# A nanobody against a DUF5348 domain

How could a small protein hold a surface where oily rings lay right beside charges of both signs? That was the problem posed by this site on a DUF5348 domain-containing protein from Bacillaceae. Its strands displayed Phe42, Trp53 and the terminal Phe96 alongside Glu33, while nearby loops supplied Arg30, Glu48 and Lys55.

The target sequence: MKNSEGNFDDMPVGEIISYEHFLYLLDTGREIEFYFNNKEYFIGHHKEGRVLWQKQIQLSDYYNGDNRILLDTFKIESVTLRELINKEHLKISTVF

The starting nanobody: EVQLVESGGGLVQTGDSLRLSCAASGSILSLYTNAWFRQAPGKQRELVARVDTEGRTIYADFAKVRFTISRDTAKQTVYLQMSSLRPEDTAVYYCAVRRFFSSYWGQGTQVTVSS

The two are predicted to dock like this:
């Protein structure tokens, strides 16, 4: 959801956000914690690229490319992040 | 394991300035994203400011003009310089760092701004 200045909210804590909003956070370099089915997940941003974690369990390879492709590639329970976002299954917990 | 200790909080008046400090154990701050969050009574914890490992900063809208995050890697300390303080800035301020799947939080320091 865009704020009063026509920009996406940089801190959508506790919100379910759109695909374009999620993509905006990734494109601006943010690290995102979110909930899915009462479990917490984390998309990190390191020099090796981005990677998806559930606690200390690595769920993806490092990916250092287009974030649209990242969202089509990273999966939770065999479902892509793009699909989970579009079905409003992810709730943002913390953004760094 | 990283331990974080905040200091510098207290009771101040509207318009005052205050600098918060967060001392980190070990020589590791340059490897982490460093952040300040705050939590006011009855509200959810919210980001105030963060600085990533490349030095890029992000501020919440309420902090963009009045607050500055910085760090001194030699002292392994993260700072939050707050100016033009208002009663709505009253909160417990937390220092946090994050790298990979791990995040660490301080115990918090209370800032109270009287009218």
């Amino acid at each position: 959801m865009k704020n009063s200045e026509g920009n996406f909210d940089d801190m959508p804590v506790g919100e379910i956000i759109s695909y374009e909003h999620f993509l905006y956070l990734l494109d601006t370099g943010r690290e995102i914690e979110f909930y899915f089915n009462n479990k917490e997940y984390f998309i990190g941003h390191h020099k090796e690229g981005r990677v998806l974690w559930q606690k200390q369990i690595q769920l993806s390879d490092y990916y250092n490319g287009d974030n649209r492709i990242l969202l089509d590639t990273f999966k939770i329970e065999s479902v892509t992040l793009r699909e989970l976002i579009n079905k409003e299954h992810l709730k943002i917990s913390t953004v760094f | 394991e990283v331990q974080l200790v905040e200091s510098g909080g207290g009771l101040v008046q509207t318009g005052d300035s205050l600098r918060l400090s967060c001392a980190a154990s070990g020589s590791i701050l340059s490897l982490y994203t460093n952040a300040w969050f705050r939590q006011a009574p009855g509200k959810q914890r919210e980001l105030v400011a963060r600085v990533d490992t490349e030095g890029r900063t992000i501020y919440a809208d309420f902090a963009k003009v009045r607050f500055t995050i910085s760090r001194d890697t030699a002292k392994q300390t993260v700072y939050l310089q707050m100016s033009s303080l208002r009663p709505e800035d009253t909160a417990v301020y937390y220092c946090a760092v994050r790298r990979f799947f791990s995040s660490y939080w301080g115990q918090g320091t209370q800032v109270t701004v009287s009218s």

Nothing here was measured: every structure and every effect on binding was a prediction. Residues were numbered sequentially along each chain, without an antibody numbering scheme. At each step, a script made substitutions in the working design, the best binder so far, and only an improvement was carried forward.

## Around the target's Phe96 and Arg30

We began with A96L/F101L, both in the binder's CDR3 loop. Ala96 lay against the target's Phe96, and Phe101 against its Lys55 and Gln56. The predicted call: far worse. The complex had no reliable arrangement from which to read contacts. Leucine might have crowded the space by the target's Phe96, or been a poor stand-in for the ring at 101.

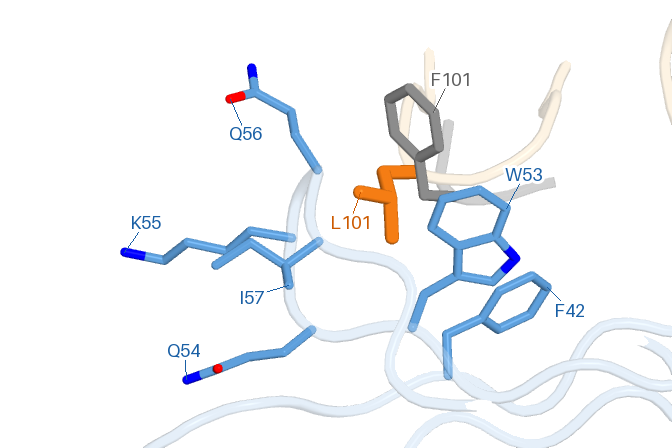
F101L near the target's Trp53, Lys55 and Gln56, with the old side chain gray, the new one orange and target residues blue. Dashes in these pictures mark polar contacts in a single prediction; some don't hold up in repeat predictions, and the text doesn't count them.

R50Y/I58V changed CDR2. Arg50 rested on the target's Phe96, close to the like charge of its Arg30, which Ile58 also touched. With these substitutions introduced, binding was predicted to weaken. The model could not place the binder with certainty. Removing a repulsion sounded attractive, but arginine's contact with Phe96, or isoleucine's extra carbon, may have been worth more.

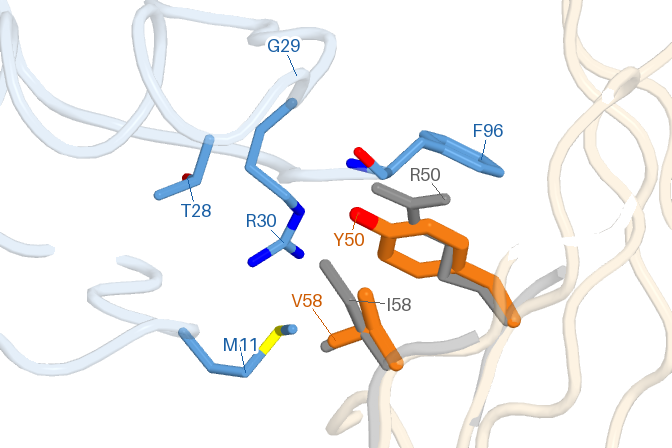
R50Y/I58V overlaid on the earlier pose, near the target's Arg30 and Phe96.

R50Y/R56H paired the same tyrosine with a change at the binder's Arg56, which had no lasting target contact. Given this pair, the model expected diminished binding. Placement was again uncertain. The shared substitution cast suspicion on Tyr50, although it was never tested alone.

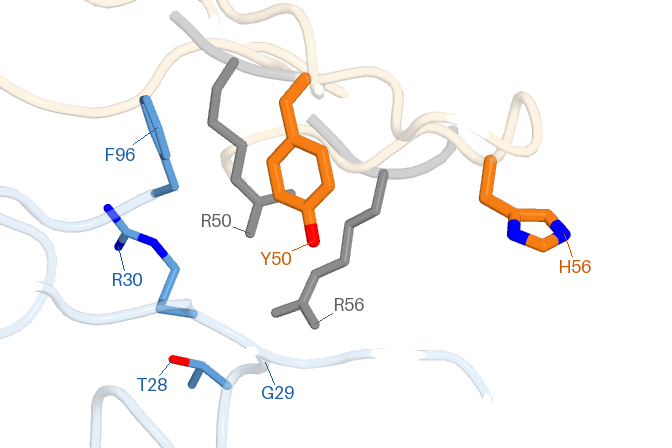
R50Y/R56H near the target's Gly29, Arg30 and Phe96.

## Around the target's Glu33 and Phe42

R50V/R98I replaced both arginines touching the target's Phe96. Arg98, in CDR3, also lay against the target's Phe42 and formed a salt bridge with its Glu33. Under these substitutions, the predicted interface became much weaker. No dependable complex emerged. Short, branched hydrocarbons offered neither arginine's reach nor its charge, a plausible reason for the loss.

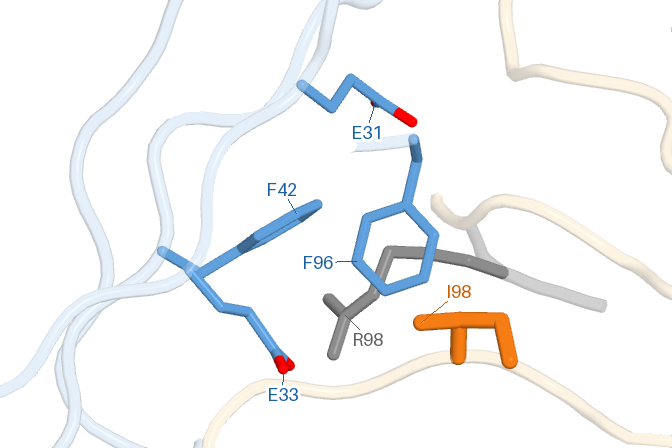
R98I beside the target's Glu33, Phe42 and Phe96.

In F101E/S103Y, the binder's Phe101 had leaned on the target's Lys55 and Gln56, while Ser103 only grazed its Glu33. With this pair engineered in, the target was predicted to find the binder a looser partner. The geometry was unresolved. Any attraction between glutamate and the target's lysine perhaps failed to repay the lost ring, or tyrosine was too bulky at 103.

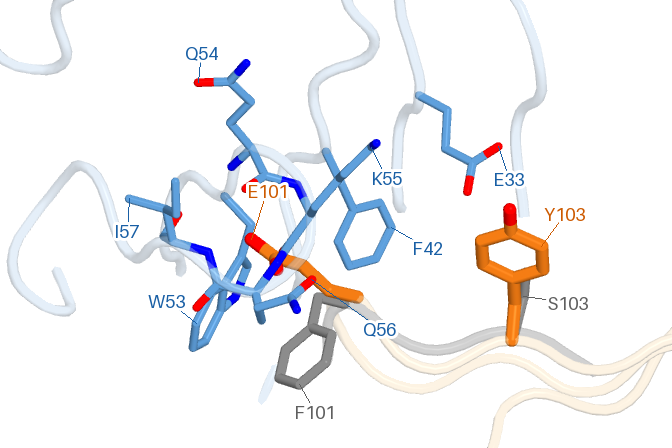
F101E/S103Y overlaid on the earlier pose, near the target's Glu33, Lys55 and Gln56.

R50E/R98I put an acid where Arg50 had faced the target's Arg30, and removed Arg98 from its Glu33 salt bridge. The computed call: far worse. The binder found no trustworthy position. Whatever the charge reversal offered, it did not rescue a design lacking both arginines.

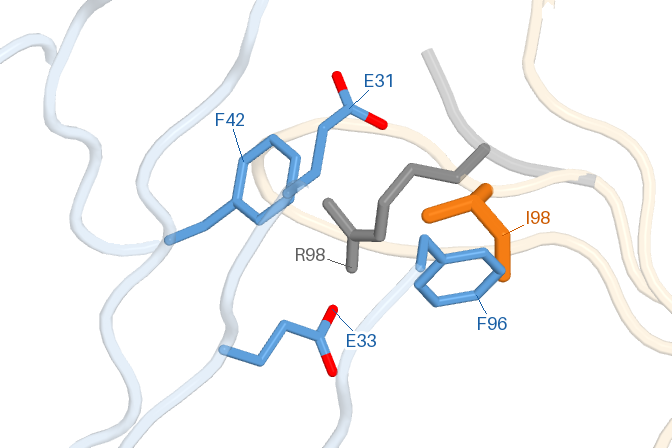
R98I overlaid on the earlier pose, beside the target's Glu33, Phe42 and Phe96.

R56S/R98W changed the binder's noncontacting Arg56 and offered a large ring in place of Arg98, between the target's Glu33, Phe42 and Phe96. Once these were introduced, binding was expected to weaken. The new contacts could not be established. Tryptophan might have suited the phenylalanines, but it could not supply a salt bridge.

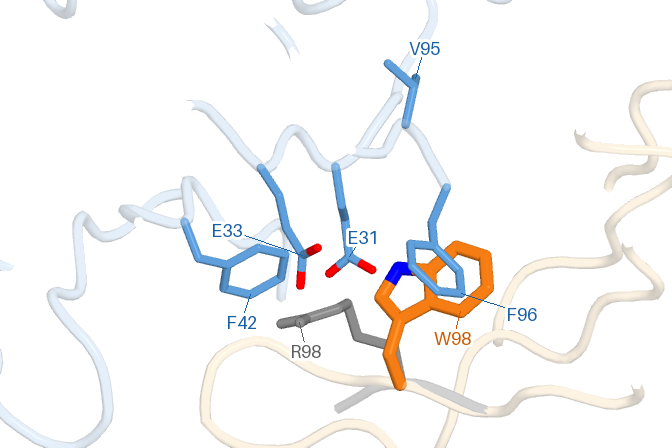
R98W overlaid on the earlier pose, among the target's Glu33, Phe42 and Phe96.

## Around the target's His46, Trp53 and Phe96

T33L/F100R changed CDR1 and CDR3. The binder's Thr33 touched the target's Phe96, while Phe100 merely brushed its Phe42, His46 and Trp53. Given these substitutions, the model expected improved binding, and this became the working design. Leu33 kept the Phe96 contact, and Arg100 settled against His46 and Trp53. The binder's Ser103 also gained a hydrogen bond to the target's Glu33, and Trp105 reached its Thr94. Fuller packing probably helped, though neither substitution could take sole credit.

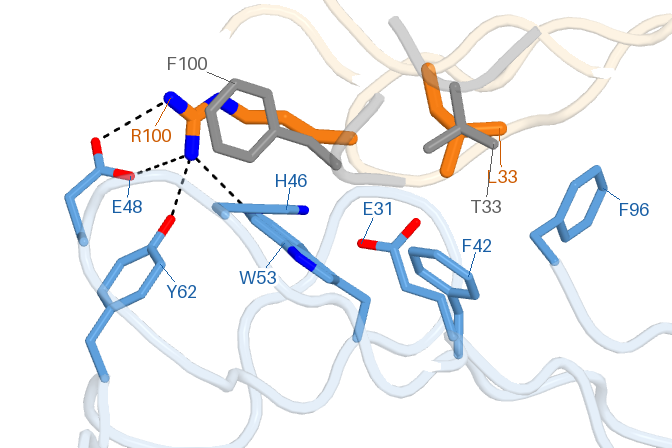
T33L/F100R with the target's His46, Trp53 and Phe96.

L33G/R98Q removed the leucine beside the target's Phe96 and neutralized Arg98, the partner of its Glu33. Under this pair, the modelled interface became much weaker. No clear binding arrangement remained. Glycine likely left a gap, and glutamine, though polar, could not form an ion pair.

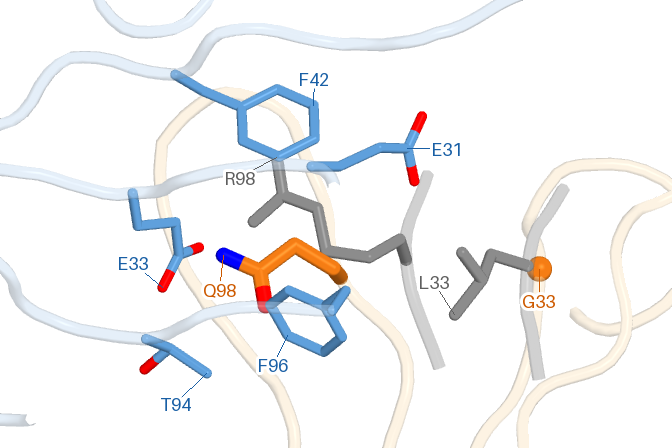
L33G/R98Q overlaid on the earlier pose, near the target's Glu33 and Phe96.

R100Y/S103A replaced the arginine lying on the target's His46 and Trp53, and the serine that touched its Phe96 and hydrogen-bonded to its Glu33. With these engineered in, the binder was predicted to be a tighter partner, and it became the working design. Tyr100 kept both ring contacts and added a hydrogen bond to the target's Glu48. Ala103 only skimmed Phe96, and some contacts elsewhere disappeared. A ring with a polar tip seemed well matched to aromatics bordered by an acid, although alanine may also have contributed.

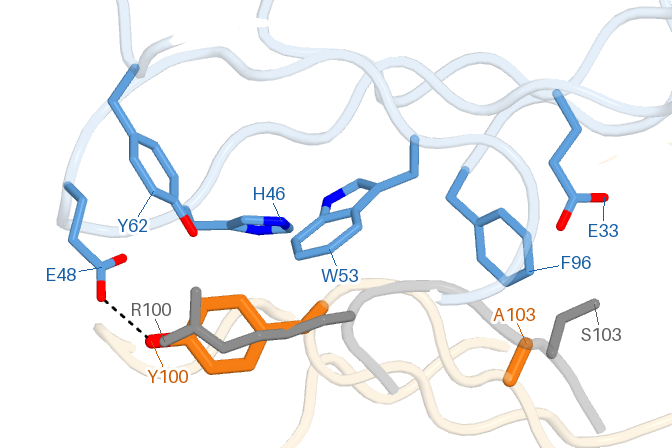
R100Y/S103A with the target's Glu33, His46, Glu48, Trp53 and Phe96.

R98K/Y100G swapped the base paired with the target's Glu33 and removed the tyrosine spanning its His46, Glu48 and Trp53. The predicted call: far worse. Lys98 preserved the salt bridge and both phenylalanine contacts, whereas Gly100 only grazed the target's Glu33 and Phe42. That pointed toward the missing tyrosine, without proving lysine harmless.

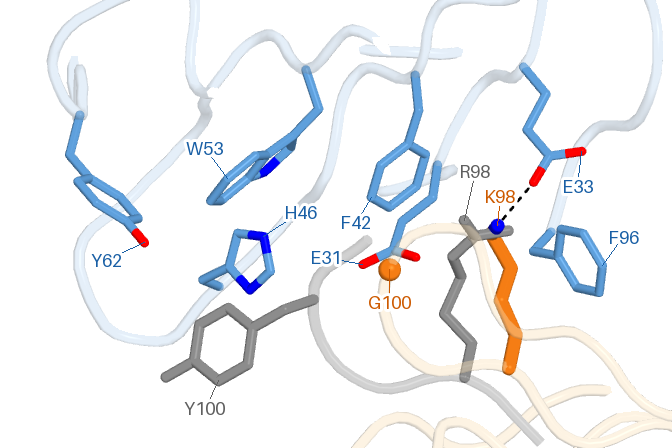
R98K/Y100G near the target's Glu33, Phe42, His46 and Trp53.

A96D/Y100F changed the binder's Ala96, now in faint contact with the target's Phe96, and removed the hydroxyl from Tyr100, which bonded to its Glu48. With these introduced, binding was predicted to weaken greatly. The model could not settle on a complex. Burying an acid beside a phenyl ring was probably costly, and the lost hydrogen bond may have added to that.

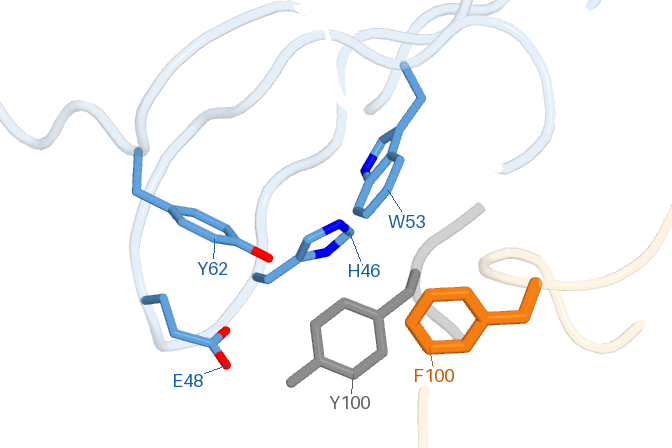
Y100F overlaid on the earlier pose, near the target's His46, Glu48 and Trp53.

## Along the target's Trp53, Lys55 and Gln56

A35V/F101L enlarged CDR1's Ala35, at the fringe of the target's Phe96, and replaced Phe101, which now covered its Trp53, Lys55 and Gln56. Given this pair, the model expected diminished binding. Val35 still made only glancing contact. Leu101 touched the target's Phe42, Trp53 and Gln56 but left Lys55, and the binder's Tyr100 stopped packing against Glu48. Leucine perhaps seated the loop less well than a flat ring.

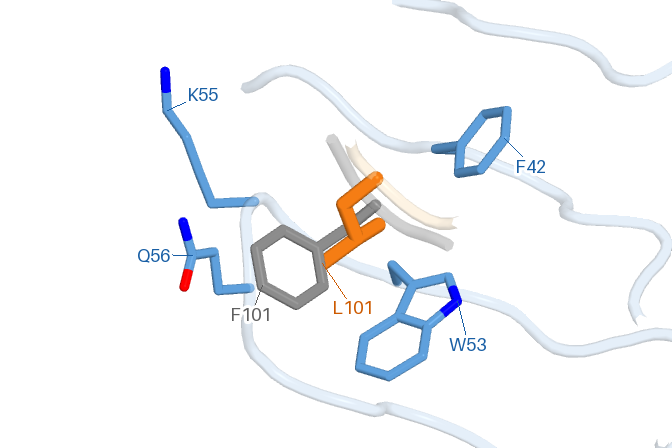
F101L with the target's Phe42, Trp53, Lys55 and Gln56.

Y100G/F101V removed both CDR3 rings, which together stretched from the target's His46 and Glu48 to its Gln56. Under these substitutions, the computed interface became much weaker. Gly100 scarcely met the target's Phe42 and His46, while Val101 retained Trp53 and Lys55 but lost Gln56. The smaller residues apparently could not cover this broad patch.

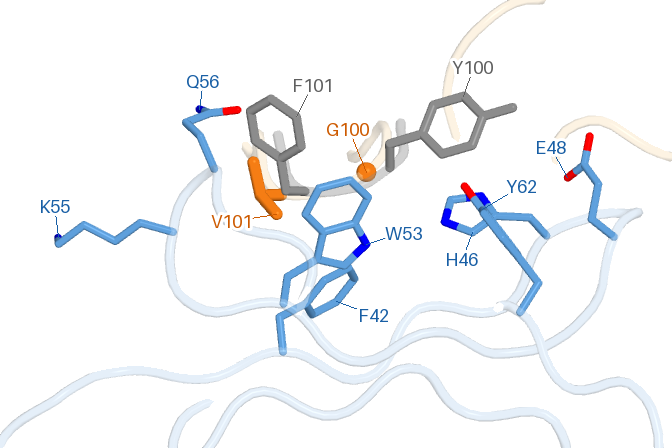
Y100G/F101V near the target's His46, Glu48, Trp53, Lys55 and Gln56.

## From the target's Arg30 to its Trp53

I28P/I58L changed CDR1's Ile28, which had no steady contact, and CDR2's Ile58, which lay on the target's Arg30. With these engineered in, the target was predicted to find a much tighter partner, and this became the working design. Pro28 stayed clear of the target, and Leu58 remained on Arg30. New contacts came from the binder's framework: Phe37 met the target's Val95, Gln44 its Gly14, and Leu47 its Arg30. Proline may have stiffened CDR1, or leucine eased the fit, but the contacts did not distinguish these explanations.

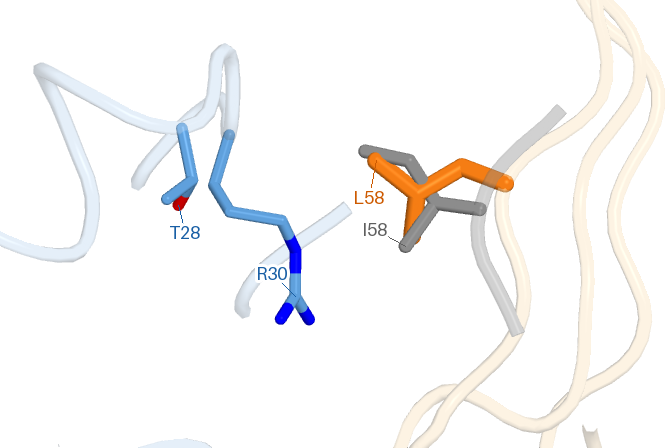
I58L beside the target's Thr28 and Arg30.

Y100R/F101Y returned arginine to the spot by the target's His46, Glu48 and Trp53, and added a hydroxyl to the ring on its Trp53, Lys55 and Gln56. The modelled call: far worse. Tyr101 kept those contacts. Arg100 formed a salt bridge with the target's Glu48 and a hydrogen bond to its Tyr62, but left His46 and Trp53. Arginine had lain on those rings when it accompanied an earlier gain, suggesting that covering them mattered more than pairing charges.

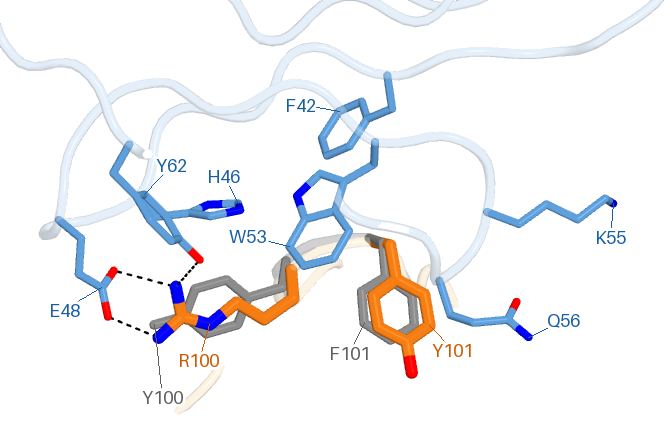
Y100R/F101Y with the target's His46, Glu48, Trp53, Lys55 and Tyr62.

R98N/F101D replaced the arginine bridging to the target's Glu33 and the ring on its Trp53, Lys55 and Gln56. When these were introduced, binding was predicted to weaken sharply. The binder shifted, losing its recently gained framework contacts. Asn98 touched the target's Phe42 and Phe96 without a salt bridge, and Asp101 left Trp53 while hydrogen-bonding to the backbone of Lys55. That bond seemed poor compensation for the losses.

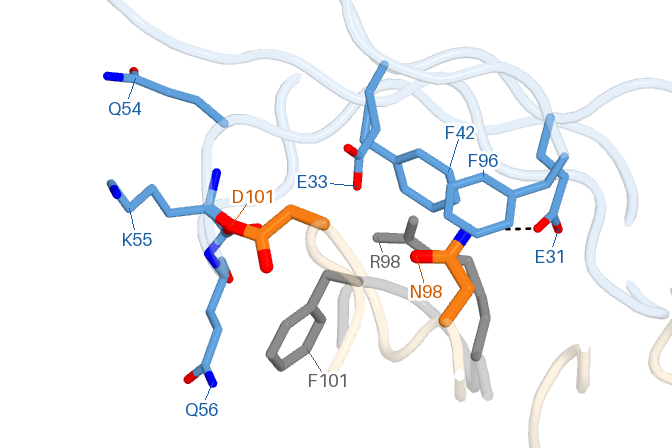
R98N/F101D near the target's Glu33, Phe42, Lys55 and Phe96.

R56G/A103S changed the binder's Arg56, still without a steady contact, and Ala103, which lightly touched the target's Phe96. Given this pair, the model expected greatly diminished binding. Gly56 made no lasting contact, and Ser103 brushed the target's Glu33 without regaining its hydrogen bond. The binder's Leu47 left the target's Arg30, while Glu46 reached its Met11. These modest changes did not explain so large a loss, though glycine might have loosened CDR2.

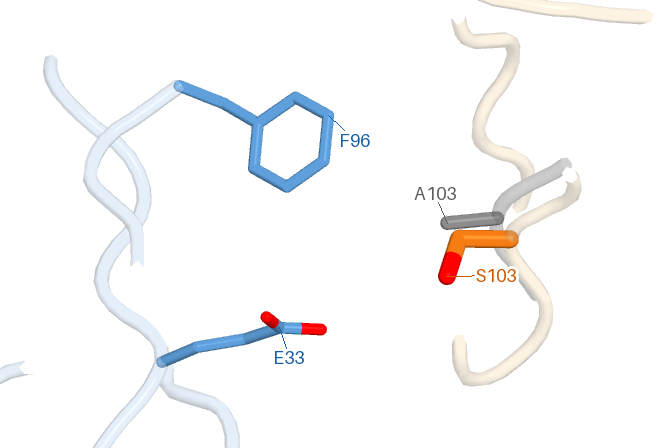
A103S between the target's Glu33 and Phe96.

L33I/R98V altered the binder's Leu33, now only skirting the target's Glu31 and Phe96, and Arg98, still engaging its Glu33, Phe42 and Phe96. Under these substitutions, the predicted interface became much weaker. The complex was too uncertain to inspect. Valine's lack of reach and charge was the likelier cause, though isoleucine's effect was not isolated.

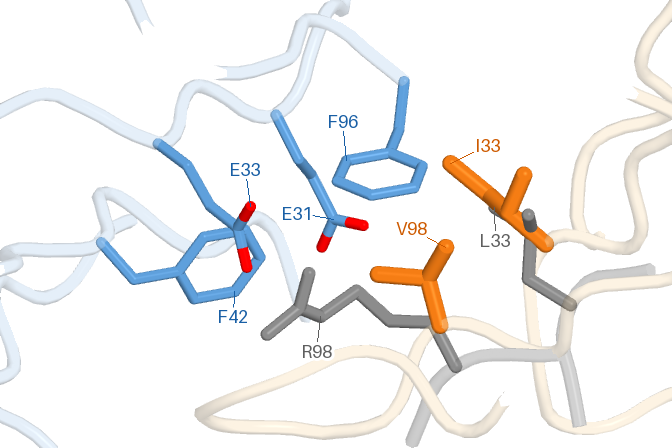
L33I/R98V near the target's Glu31, Glu33, Phe42 and Phe96.

## What this target wanted

The best design carried I28P/T33L/I58L/F100Y/S103A. It was predicted to bind far better than the start, with a confidently modelled interface.

Its sequence: EVQLVESGGGLVQTGDSLRLSCAASGSPLSLYLNAWFRQAPGKQRELVARVDTEGRTLYADFAKVRFTISRDTAKQTVYLQMSSLRPEDTAVYYCAVRRYFSAYWGQGTQVTVSS

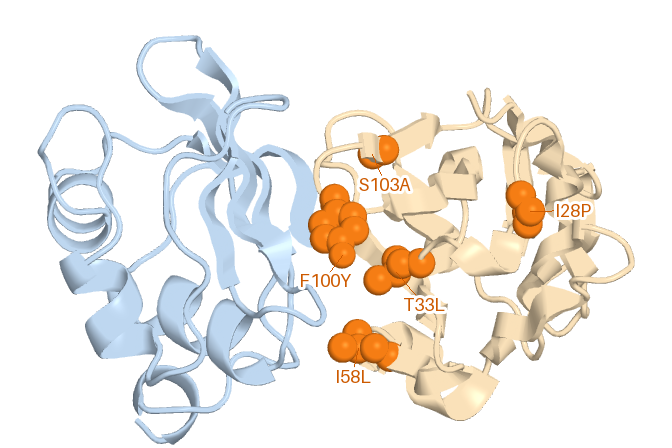
The final complex, with the target pale blue, the binder pale orange and side chains differing from the start as orange spheres.

The predictions favored three CDR3 side chains: a long, positive Arg98 bridging to the target's Glu33 while lying on its Phe42 and Phe96; Tyr100, covering its His46 and Trp53 and hydrogen-bonding to Glu48; and a flat, nonpolar Phe101 across its Trp53, Lys55 and Gln56.

They also favored enclosing the target's last residues with the binder's aromatic Phe37 and Trp105, and keeping Arg50, which hydrogen-bonded to the backbones of the target's Gly29 and Phe96 despite the nearby Arg30. The binder's Leu47 and Leu58 supplied hydrocarbon contact with that arginine, and Gln44 bonded to the backbone of the target's Glu15. Pro28, Leu33 and Ala103 accompanied gains without prominent contacts in the final complex.

The predictions argued against replacing Arg50 or Arg98, shrinking the rings at 100 and 101, or putting bulk or charge at binder position 96. Because substitutions always came in pairs, these preferences remained inferences, but a new salt bridge or hydrogen bond did not appear to repay lost aromatic packing.